# Questions at the Interface: a Minibinder on an M15 Family Peptidase

The target is an M15 family peptidase from an Elusimicrobiota bacterium.

Target sequence: MVKVLTYEEKVNLFGDPKPKPADKNGYAILDKKFLENIKMFEFPVIGKYMFHVKVFSQLLKVLEQVKEAGLDKEIDVKITRQAGGTFVPRYQRWSPNYPLSSHAFGIAIDMFSVGSDGVIEKTKWSKEFVKIFKQNGFVWGGDFKSFYDPIHFEVNKIL

Starting binder sequence: MSKFKKVAKEIIKKSDFDLEKAQKKAAKYLIKNYGKPTGKDNFPDDLIPGEALGILVMLYFKYK

Predicted complex (target, then binder):
């Protein structure tokens, strides 16, 4: 069974974002002190993205190991930039009736694979690719029990 | 990406350097210019909504 951090666990580890709805369309206003933890970093393969300061090094290590293994060819870098990403201050399902997204904590990344053509369900990763994320403290959305989210990886522990 | 950096600076100034107001104005700007986020291919090549708000946050802390 894959373990995703609870909201309370995310708050304890990463700080309390104290979200307010920005609008009815699912954008969130986040607390200024929390946002001090969200910074721009340069990642191998994929380039510049915002991430939480406590765990950006884990994503860095993932992408270094992916590149070293020659698995970076699985990533569609252009579509990932266009339709994927990391930090998004939003609620799940783009609705304030749902919990705040892990993307709003700056601890999640959505990526599209080569050949997916921007279609979430067509994204496929090798077992070796997913293993690298798991070894660096991430869980994979392809393992989620309630729904299949193969583009999604998120931190479940600080290393 | 320079176009949104200029917009973000203007939003911060119009918000009197209040990050909460700036975030709300930025969300309104994104909806007006790019529509409701639905997962459709309606984002330009050089702008993703999360990246835009991240740039706003980065500029806020640098500008101040």
């Amino acid at each position: 069974m894959v373990k995703v951090l609870t909201y309370e666990e995310k708050v304890n580890l990463f700080g309390d974002p104290k979200p307010k709805p920005a609008d009815k369309n699912g954008y969130a206003i986040l607390d200024k002190k929390f946002l001090e933890n969200i910074k721009m970093f340069e990642f191998p393969v994929i380039g510049k993205y915002m991430f939480h300061v406590k765990v950006f090094s884990q994503l860095l290590k993932v992408l270094e190991q992916v590149k070293e293994a020659g698995l970076d060819k699985e990533i569609d870098v252009k579509i990932t930039r266009q339709a994927g990403g990391t930090f998004v201050p939003r609620y799940q399902r783009w609705s304030p009736n749902y919990p705040l997204s892990s993307h709003a904590f700056g601890i999640a990344i959505d990526m599209f694979s080569v050949g997916s053509d921007g279609v979430i369900e067509k994204t496929k990763w090798s077992k070796e690719f997913v293993k690298i994320f798991k070894q660096n403290g991430f869980v994979w959305g392809g393992d989620f029990k309630s729904f299949y989210d193969p583009i999604h990886f998120e931190v479940n522990k600080i290393l | 990406m320079s176009k949104f950096k200029k917009v973000a600076k203007e939003i911060i100034k119009k918000s009197d350097f209040d990050l909460e107001k700036a975030q709300k104005k930025a969300a309104k700007y994104l909806i007006k210019n790019y529509g409701k986020p639905t997962g459709k291919d309606n984002f330009p090549d050089d702008l993703i909504p999360g990246e835009a708000l991240g740039i706003l946050v980065m500029l806020y802390f640098k500008y101040k």

Nothing here was measured: the structures and the binding outcomes alike are computed.

## Helix 3 facing the target's Leu35 and Arg81

Q: Does the double mutation V57I, Y60G weaken or strengthen binding to the target?

A: It is predicted to weaken it, so the start remains the best design so far. Both residues sit on the binder's helix 3. Ile57 keeps Val57's contact with the target's Leu35. Tyr60 hydrogen-bonds to the target's Lys32 and lies against it, whereas Gly60, with no side chain, holds nothing steadily. Losing the ring is a plausible reason, though the two mutations are not separated.

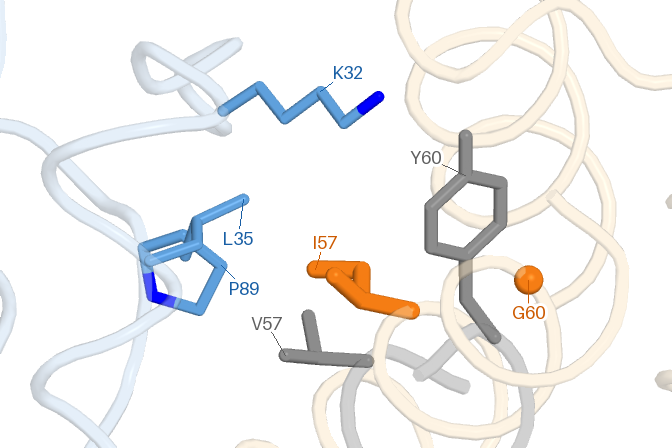
V57I and Y60G in close-up, with the old side chains in gray, the new ones in orange and the target's Lys32, Leu35 and Pro89 in blue. Each close-up shows one of several predicted models, with close polar atoms joined by dashes; the text follows the consensus of the predictions, so the two can differ.

Q: Could you give me your verdict on E51R, V57M: a help, a hindrance, or neither for binding the target?

A: A hindrance, by prediction, and the start stays in place. Glu51, on helix 3, pairs its negative charge with the target's Arg81; Arg51 sets positive beside positive. Met57 reaches past the target's Leu35 to Ile38 and Phe87, so it gains greasy contact. The binder's Asp45 also loses a hydrogen bond to the target's Gln82. In this setting the like charges may cost more than Met57 brings, but the pair is not tested apart.

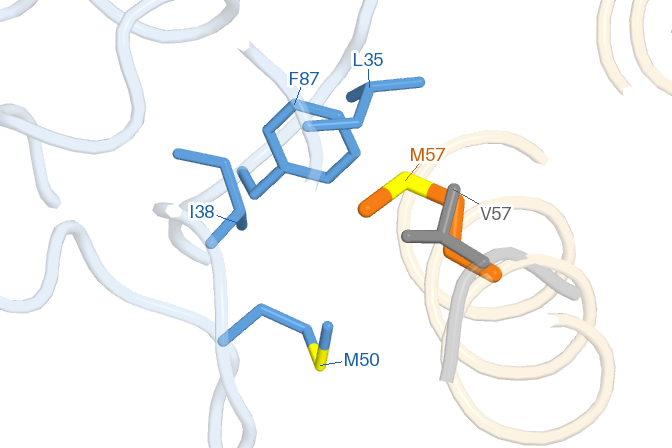
V57M in close-up, with the target's Leu35, Ile38, Met50 and Phe87.

## Helix 2, the loop after it, and the end of helix 3

Q: Could you describe how the L19Y, A27G variant fares against the target compared with the best design so far?

A: Much worse, according to the prediction, and it is set aside. Both residues are on the binder's helix 2. Leu19 rests against the target's Lys32 and Leu35, and Ala27 against the target's Tyr27. With both changed, the model no longer places the binder with confidence. There are no reliable new contacts to compare, so the cause stays open.

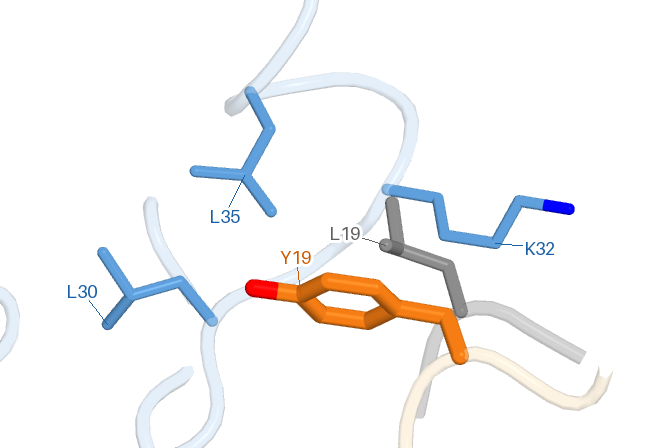
L19Y in close-up, with the target's Leu30, Lys32 and Leu35.

Q: How does the pair K36Y, F61Y alter the way the binder recognises the target?

A: Predicted recognition worsens greatly, and the start is kept. Lys36 is in the loop after helix 2, and Phe61 is near the end of helix 3. Tyr36 keeps the target's Asn25 and adds a hydrogen bond to it. Tyr61 gains a hydrogen bond to the backbone of the target's Lys32 and still touches Lys32 and Glu36, but it loses Leu35. The added hydroxyl may suit greasy Leu35 poorly, yet these contacts do not account for so large a drop.

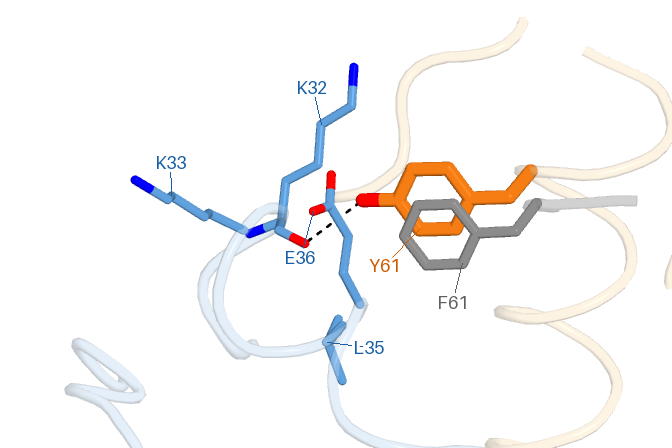
F61Y in close-up, with the target's Lys32, Lys33, Leu35 and Glu36.

Q: Does L19D, I48Q weaken or strengthen binding to the target?

A: The prediction is that it weakens binding severely, so the start carries on. Leu19 meets the target's Lys32 and Leu35 from helix 2, while Ile48 meets the target's Gln82 from helix 3. Once again the modelled binder finds no trustworthy position, and new contacts cannot be read. Both mutations replace a greasy side chain with a polar one, which may be the trouble, but which of them matters more is unknown.

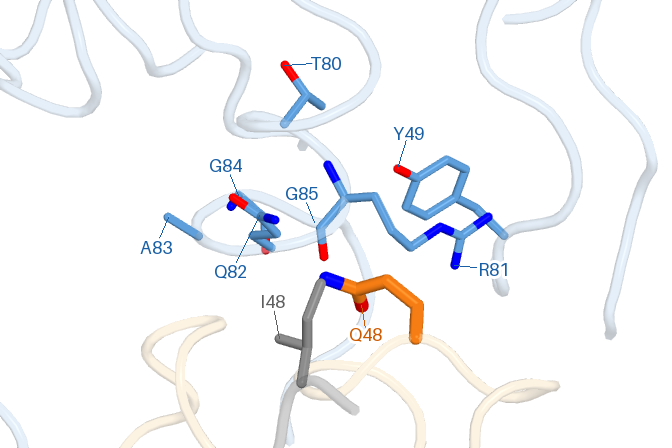
I48Q in close-up, the variant laid onto the earlier design's pose, with the target's Tyr49, Thr80, Arg81, Gln82, Ala83, Gly84 and Gly85.

## Around the target's Tyr27 and Trp94

Q: And your verdict on A27V, P49R: a help, a hindrance, or neither?

A: A help, by prediction, and this variant becomes the best design so far. On helix 2, Val27 keeps Ala27's contact with the target's Tyr27 and adds Ala22. On helix 3, Pro49 only rests against Tyr27; Arg49 also hydrogen-bonds to Tyr27 and reaches the target's Trp94. The binder's Asp46 gains a hydrogen bond to Trp94, while Asp45 loses one to Gln82. Larger side chains with more reach may explain the gain, but the credit cannot be divided.

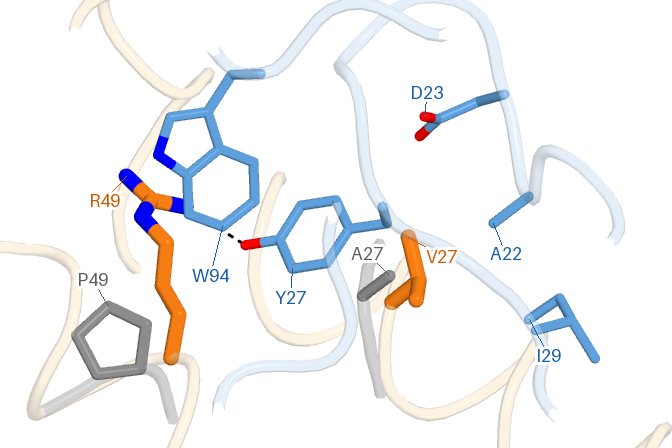
A27V and P49R in close-up, with the target's Ala22, Asp23, Tyr27, Ile29 and Trp94.

Q: How does the D41E, V57M variant compare with the best design so far?

A: It is predicted to fare far worse, and it is not carried forward. Asp41, in the loop before helix 3, forms a salt bridge with the target's Arg90 and hydrogen-bonds to the backbone of Arg93. Glu41 has the same charge but is longer, and it lies against the target's Ile120 instead. Met57 gains Ile38 and Phe87 beside Leu35. Meanwhile the binder's Arg49 and Asp46 both lose hold of the target's Trp94, Asp46 giving up its hydrogen bond. Those losses may contribute, but the contacts do not clearly explain the size of the fall.

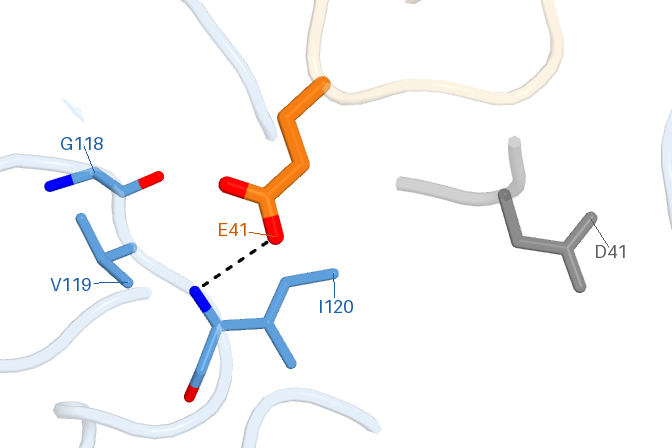
D41E in close-up, the old binder laid onto the new pose, with the target's Gly118, Val119 and Ile120.

Q: How does Q23L, R49S change the binder's recognition of the target?

A: Recognition is predicted to worsen, so the best design so far is unchanged. On helix 2, Gln23 rests against the target's Ile29 and hydrogen-bonds to the backbone of Leu30. Leu23 cannot make that bond and only grazes Ile29, Leu30 and Leu35. Ser49 keeps the hydrogen bond to the target's Tyr27 but loses Trp94. The missing polar contact and the shorter reach are both plausible reasons, and they arrive together.

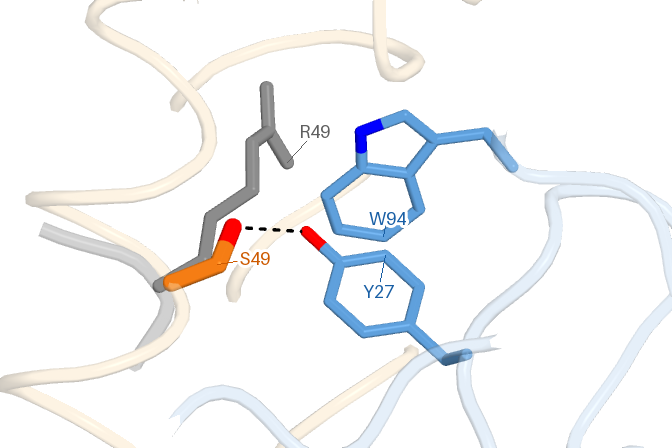
R49S in close-up, with the target's Tyr27 and Trp94.

## From the target's Lys20 and Glu36 across to Val88

Q: Does K36P, F61I weaken or strengthen binding to the target?

A: It weakens binding in the prediction, and the best design so far stays. Lys36 sits near the like-charged Lys24 of the target, yet it also rests against Asn25, which Pro36 merely grazes. Ile61 keeps the target's Glu36 but loses Lys32 and Leu35. The binder's Tyr60 also loses its hydrogen bond to Lys32. Ile61 has no aromatic ring to cover that patch, a likely part of the loss, though Pro36 may share it.

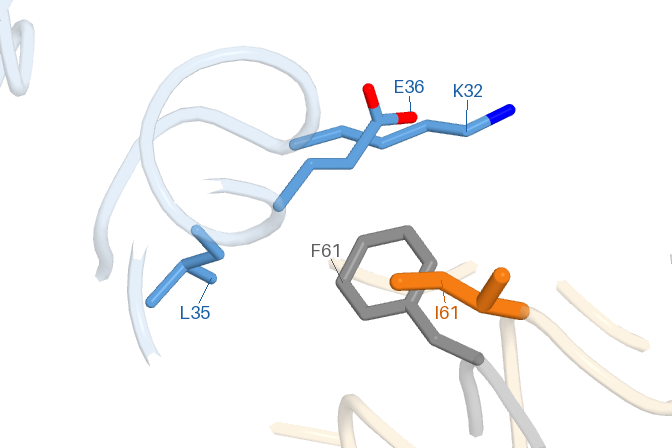
F61I in close-up, with the target's Lys32, Leu35 and Glu36.

Q: What is your verdict on E20R, F61L: a help, a hindrance, or neither?

A: A large hindrance, as predicted, and it is dropped. On helix 2, Glu20 forms a salt bridge with the target's Lys20. Arg20 places a second positive charge there, although it does touch the target's Ile29. Leu61 holds on to the target's Glu36 but not to Lys32 or Leu35, and Tyr60 again loses its hydrogen bond to Lys32. The reversed charge is a likely cause, but the missing ring at position 61 may add to it.

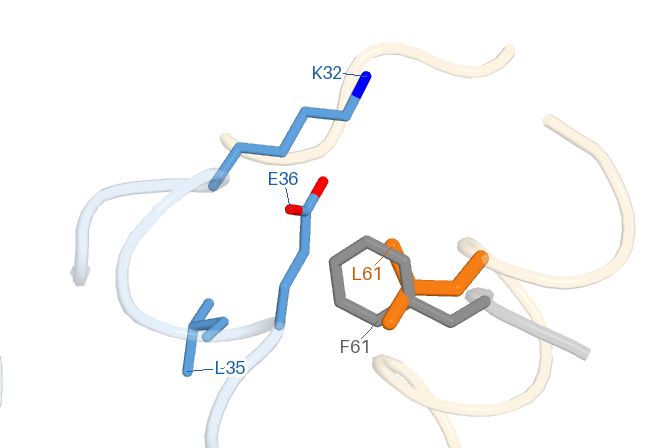
F61L in close-up, with the target's Lys32, Leu35 and Glu36.

Q: Could you say briefly how the L19F, D46L, G50I variant fares beside the best design so far?

A: Far worse, the prediction says, so nothing changes. Phe19 keeps Leu19's contacts with the target's Lys32 and Leu35. On helix 3, Asp46 has a salt bridge with the target's Arg90 and a hydrogen bond to Trp94; Leu46 has neither and turns to Ala83. Ile50 rests against the target's Val88, where Gly50 offers only faint contact. Losing the charged partner for Arg90 is a plausible reason, but three mutations together cannot settle it.

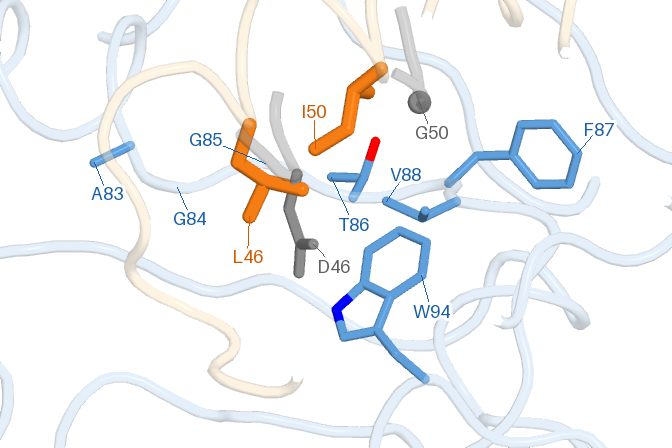
D46L and G50I in close-up, with the target's Ala83, Gly84, Gly85, Thr86, Phe87, Val88 and Trp94.

## The target's Met50, Ile120 and Asn25

Q: How does A26I, G54E alter recognition of the target?

A: Predicted recognition worsens, and the variant is left behind. Neither Ala26 nor Ile26, on helix 2, keeps a lasting contact with the target. On helix 3, Glu54 does more than Gly54: it rests against the target's Met50 and hydrogen-bonds to Thr86. Elsewhere, though, Asp46 loses its hydrogen bond to Trp94 and Glu51 its salt bridge with Arg81. Those lost polar contacts may outweigh the new ones.

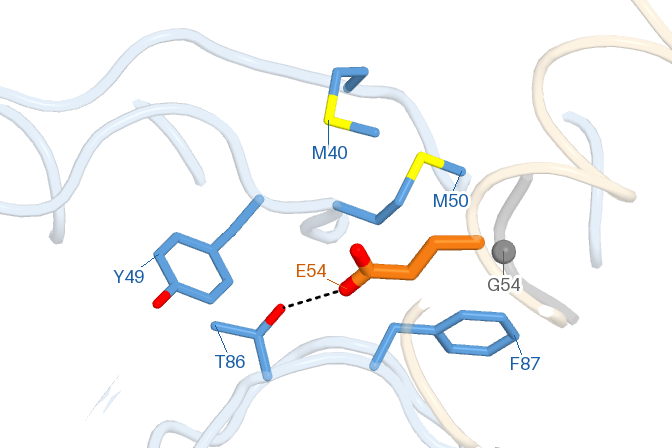
G54E in close-up, with the target's Met40, Tyr49, Met50, Thr86 and Phe87.

Q: Does D41T, Y60F weaken or strengthen binding to the target?

A: Neither; the prediction holds about steady, and the best design so far is kept. Thr41 gives up Asp41's salt bridge with the target's Arg90 and its hydrogen bond to the backbone of Arg93, and touches Ile120. Phe60 loses the hydrogen bond to the target's Lys32 but keeps its ring against it. At position 60 the ring may matter more than the hydroxyl, though two opposite effects could also be cancelling.

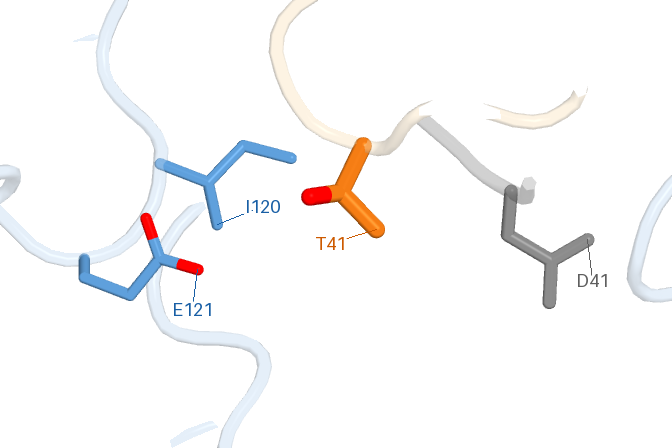
D41T in close-up, the old binder laid onto the new pose, with the target's Ile120 and Glu121.

Q: Would you call I31L, F43D a help, a hindrance, or neither?

A: A help, by prediction, and it becomes the best design so far. On helix 2, Leu31 keeps Ile31's contact with the target's Tyr27 and adds Asn25. In the loop before helix 3, Phe43 scarcely meets the target's Ala83, while Asp43 rests against Trp94. The backbone of the binder's Asp41 also gains a hydrogen bond to Arg90. A large greasy ring with little to touch may be a poor use of position 43, but the two mutations are not separated.

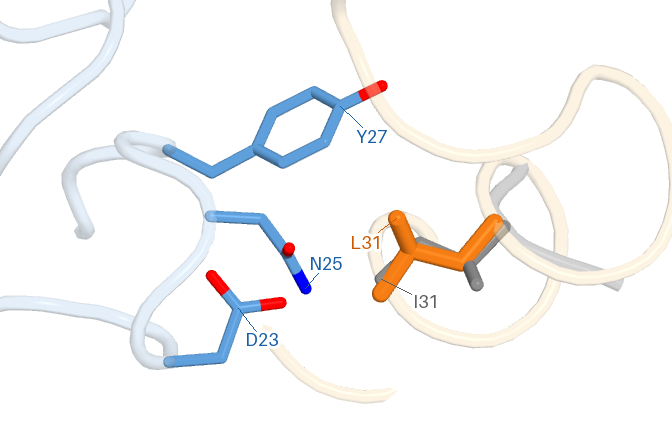
I31L in close-up, with the target's Asp23, Asn25 and Tyr27.

## From the target's Ala28 to Gly118

Q: How does the P44I, E51R, L53Y variant fare against the best design so far?

A: Better, according to the prediction, and it takes over as the best design so far. The modelled binder shifts on the target. All three residues are on helix 3. Pro44 has only slight contact, whereas Ile44 rests against the target's Ala83, Phe112 and Gly118. Arg51 trades the salt bridge with Arg81 for hydrogen bonds to the backbone of Arg81 and Gly84. Tyr53 keeps the target's Tyr27 and Pro89 and adds a hydrogen bond to the backbone of Ala28. More greasy and polar contact plausibly helps, but E51R fell short beside V57M, so its own worth is unsettled.

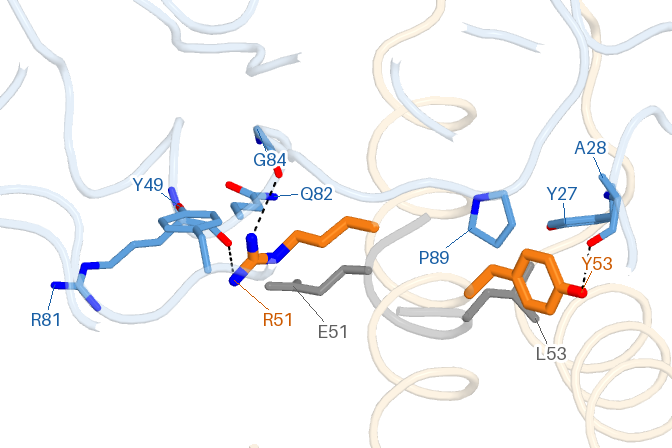
E51R and L53Y in close-up, the old binder laid onto the new pose, with the target's Tyr27, Ala28, Tyr49, Arg81, Gln82, Gly84 and Pro89.

Q: How does I44W, R51D alter the way the binder recognises the target?

A: Recognition is predicted to worsen greatly, so the variant is dropped. Trp44 touches the target's Gln82 and Ala83 but loses Phe112 and Gly118, and the binder's Leu47 loses Phe112 and Ile120 as the binder shifts again. Asp51 regains a salt bridge with Arg81 but gives up the backbone hydrogen bonds. Trp44 may simply be too large here, though Asp51 could also be to blame.

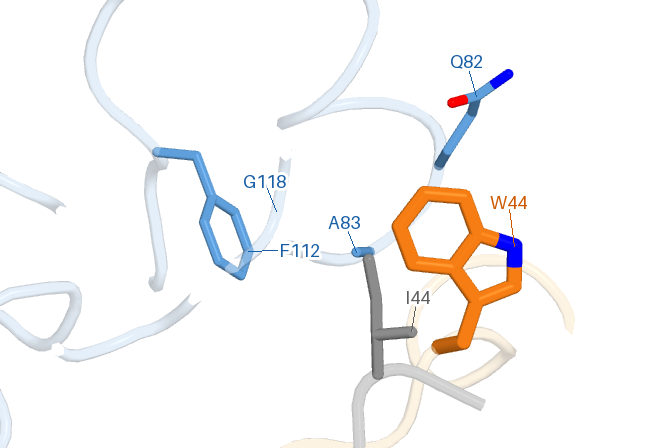
I44W in close-up, with the target's Gln82, Ala83, Phe112 and Gly118.

Q: Does K36P, R49H weaken or strengthen binding to the target?

A: It weakens binding badly, in the prediction, and the best design so far stands. Pro36 again only grazes the target's Asn25. His49 hydrogen-bonds to Tyr27 and rests against Tyr27 and Trp94, more than Arg49 manages in this pose. Yet Pro37 loses Tyr27, and Ile44 loses Ala83 and Gly118. Those lost greasy contacts may matter, but the contacts at position 49 alone would not foretell this result.

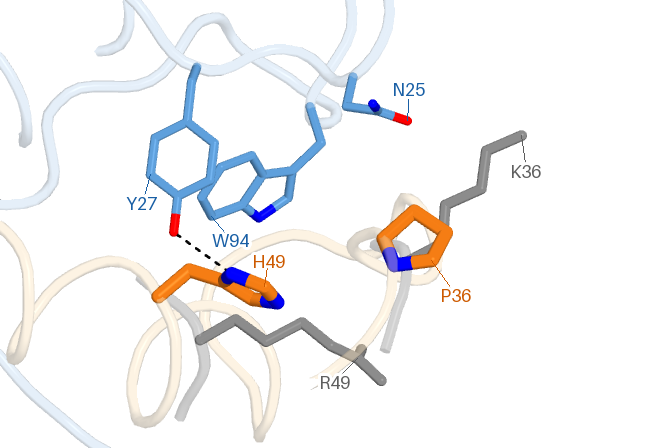
R49H and K36P in close-up, with the target's Asn25, Tyr27 and Trp94.

The best design overall is the P44I, E51R, L53Y variant, which also carries A27V, P49R, I31L and F43D. It is predicted to bind far better than the start, with a confidently modelled interface.

Final binder sequence: MSKFKKVAKEIIKKSDFDLEKAQKKAVKYLLKNYGKPTGKDNDIDDLIRGRAYGILVMLYFKYK

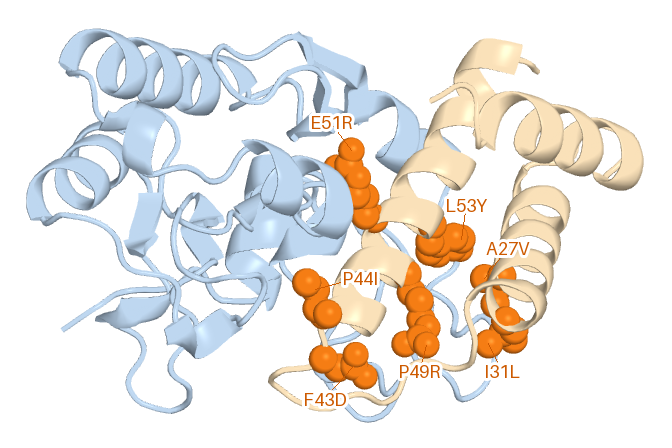
The whole final complex, with the target in pale blue, the binder in pale orange and the side chains that differ from the start as orange spheres.

## What this target wants from a binder

On helix 2, the predictions favor leucine at 19 against the target's Lys32, a negative charge at 20 facing Lys20, and glutamine at 23 for the backbone of Leu30. Around the target's Tyr27 and Asn25 they favor greasy side chains at 27, 30 and 31, with lysine kept at 36.

On helix 3, they favor a mid-sized greasy residue at 44, beside Leu47, for the target's Ala83 and Phe112; aspartate at 46 near Trp94; and tyrosine at 53 for Tyr27 and Ala28. Arginine at 51 does well only in the company of Ile44 and Tyr53. Phenylalanine at 61 outlasts tyrosine, isoleucine and leucine, each of which loses the target's Leu35.

The predictions advise against a positive charge facing Lys20, polar residues at 19 and 48, proline at 36 and tryptophan at 44. Each of these was tried alongside another mutation, so each warning is a lean, not a proof. Position 41 seems to tolerate threonine. Extra contacts alone are a poor guide: Met57 gains them in both of its variants, and neither is predicted to improve binding.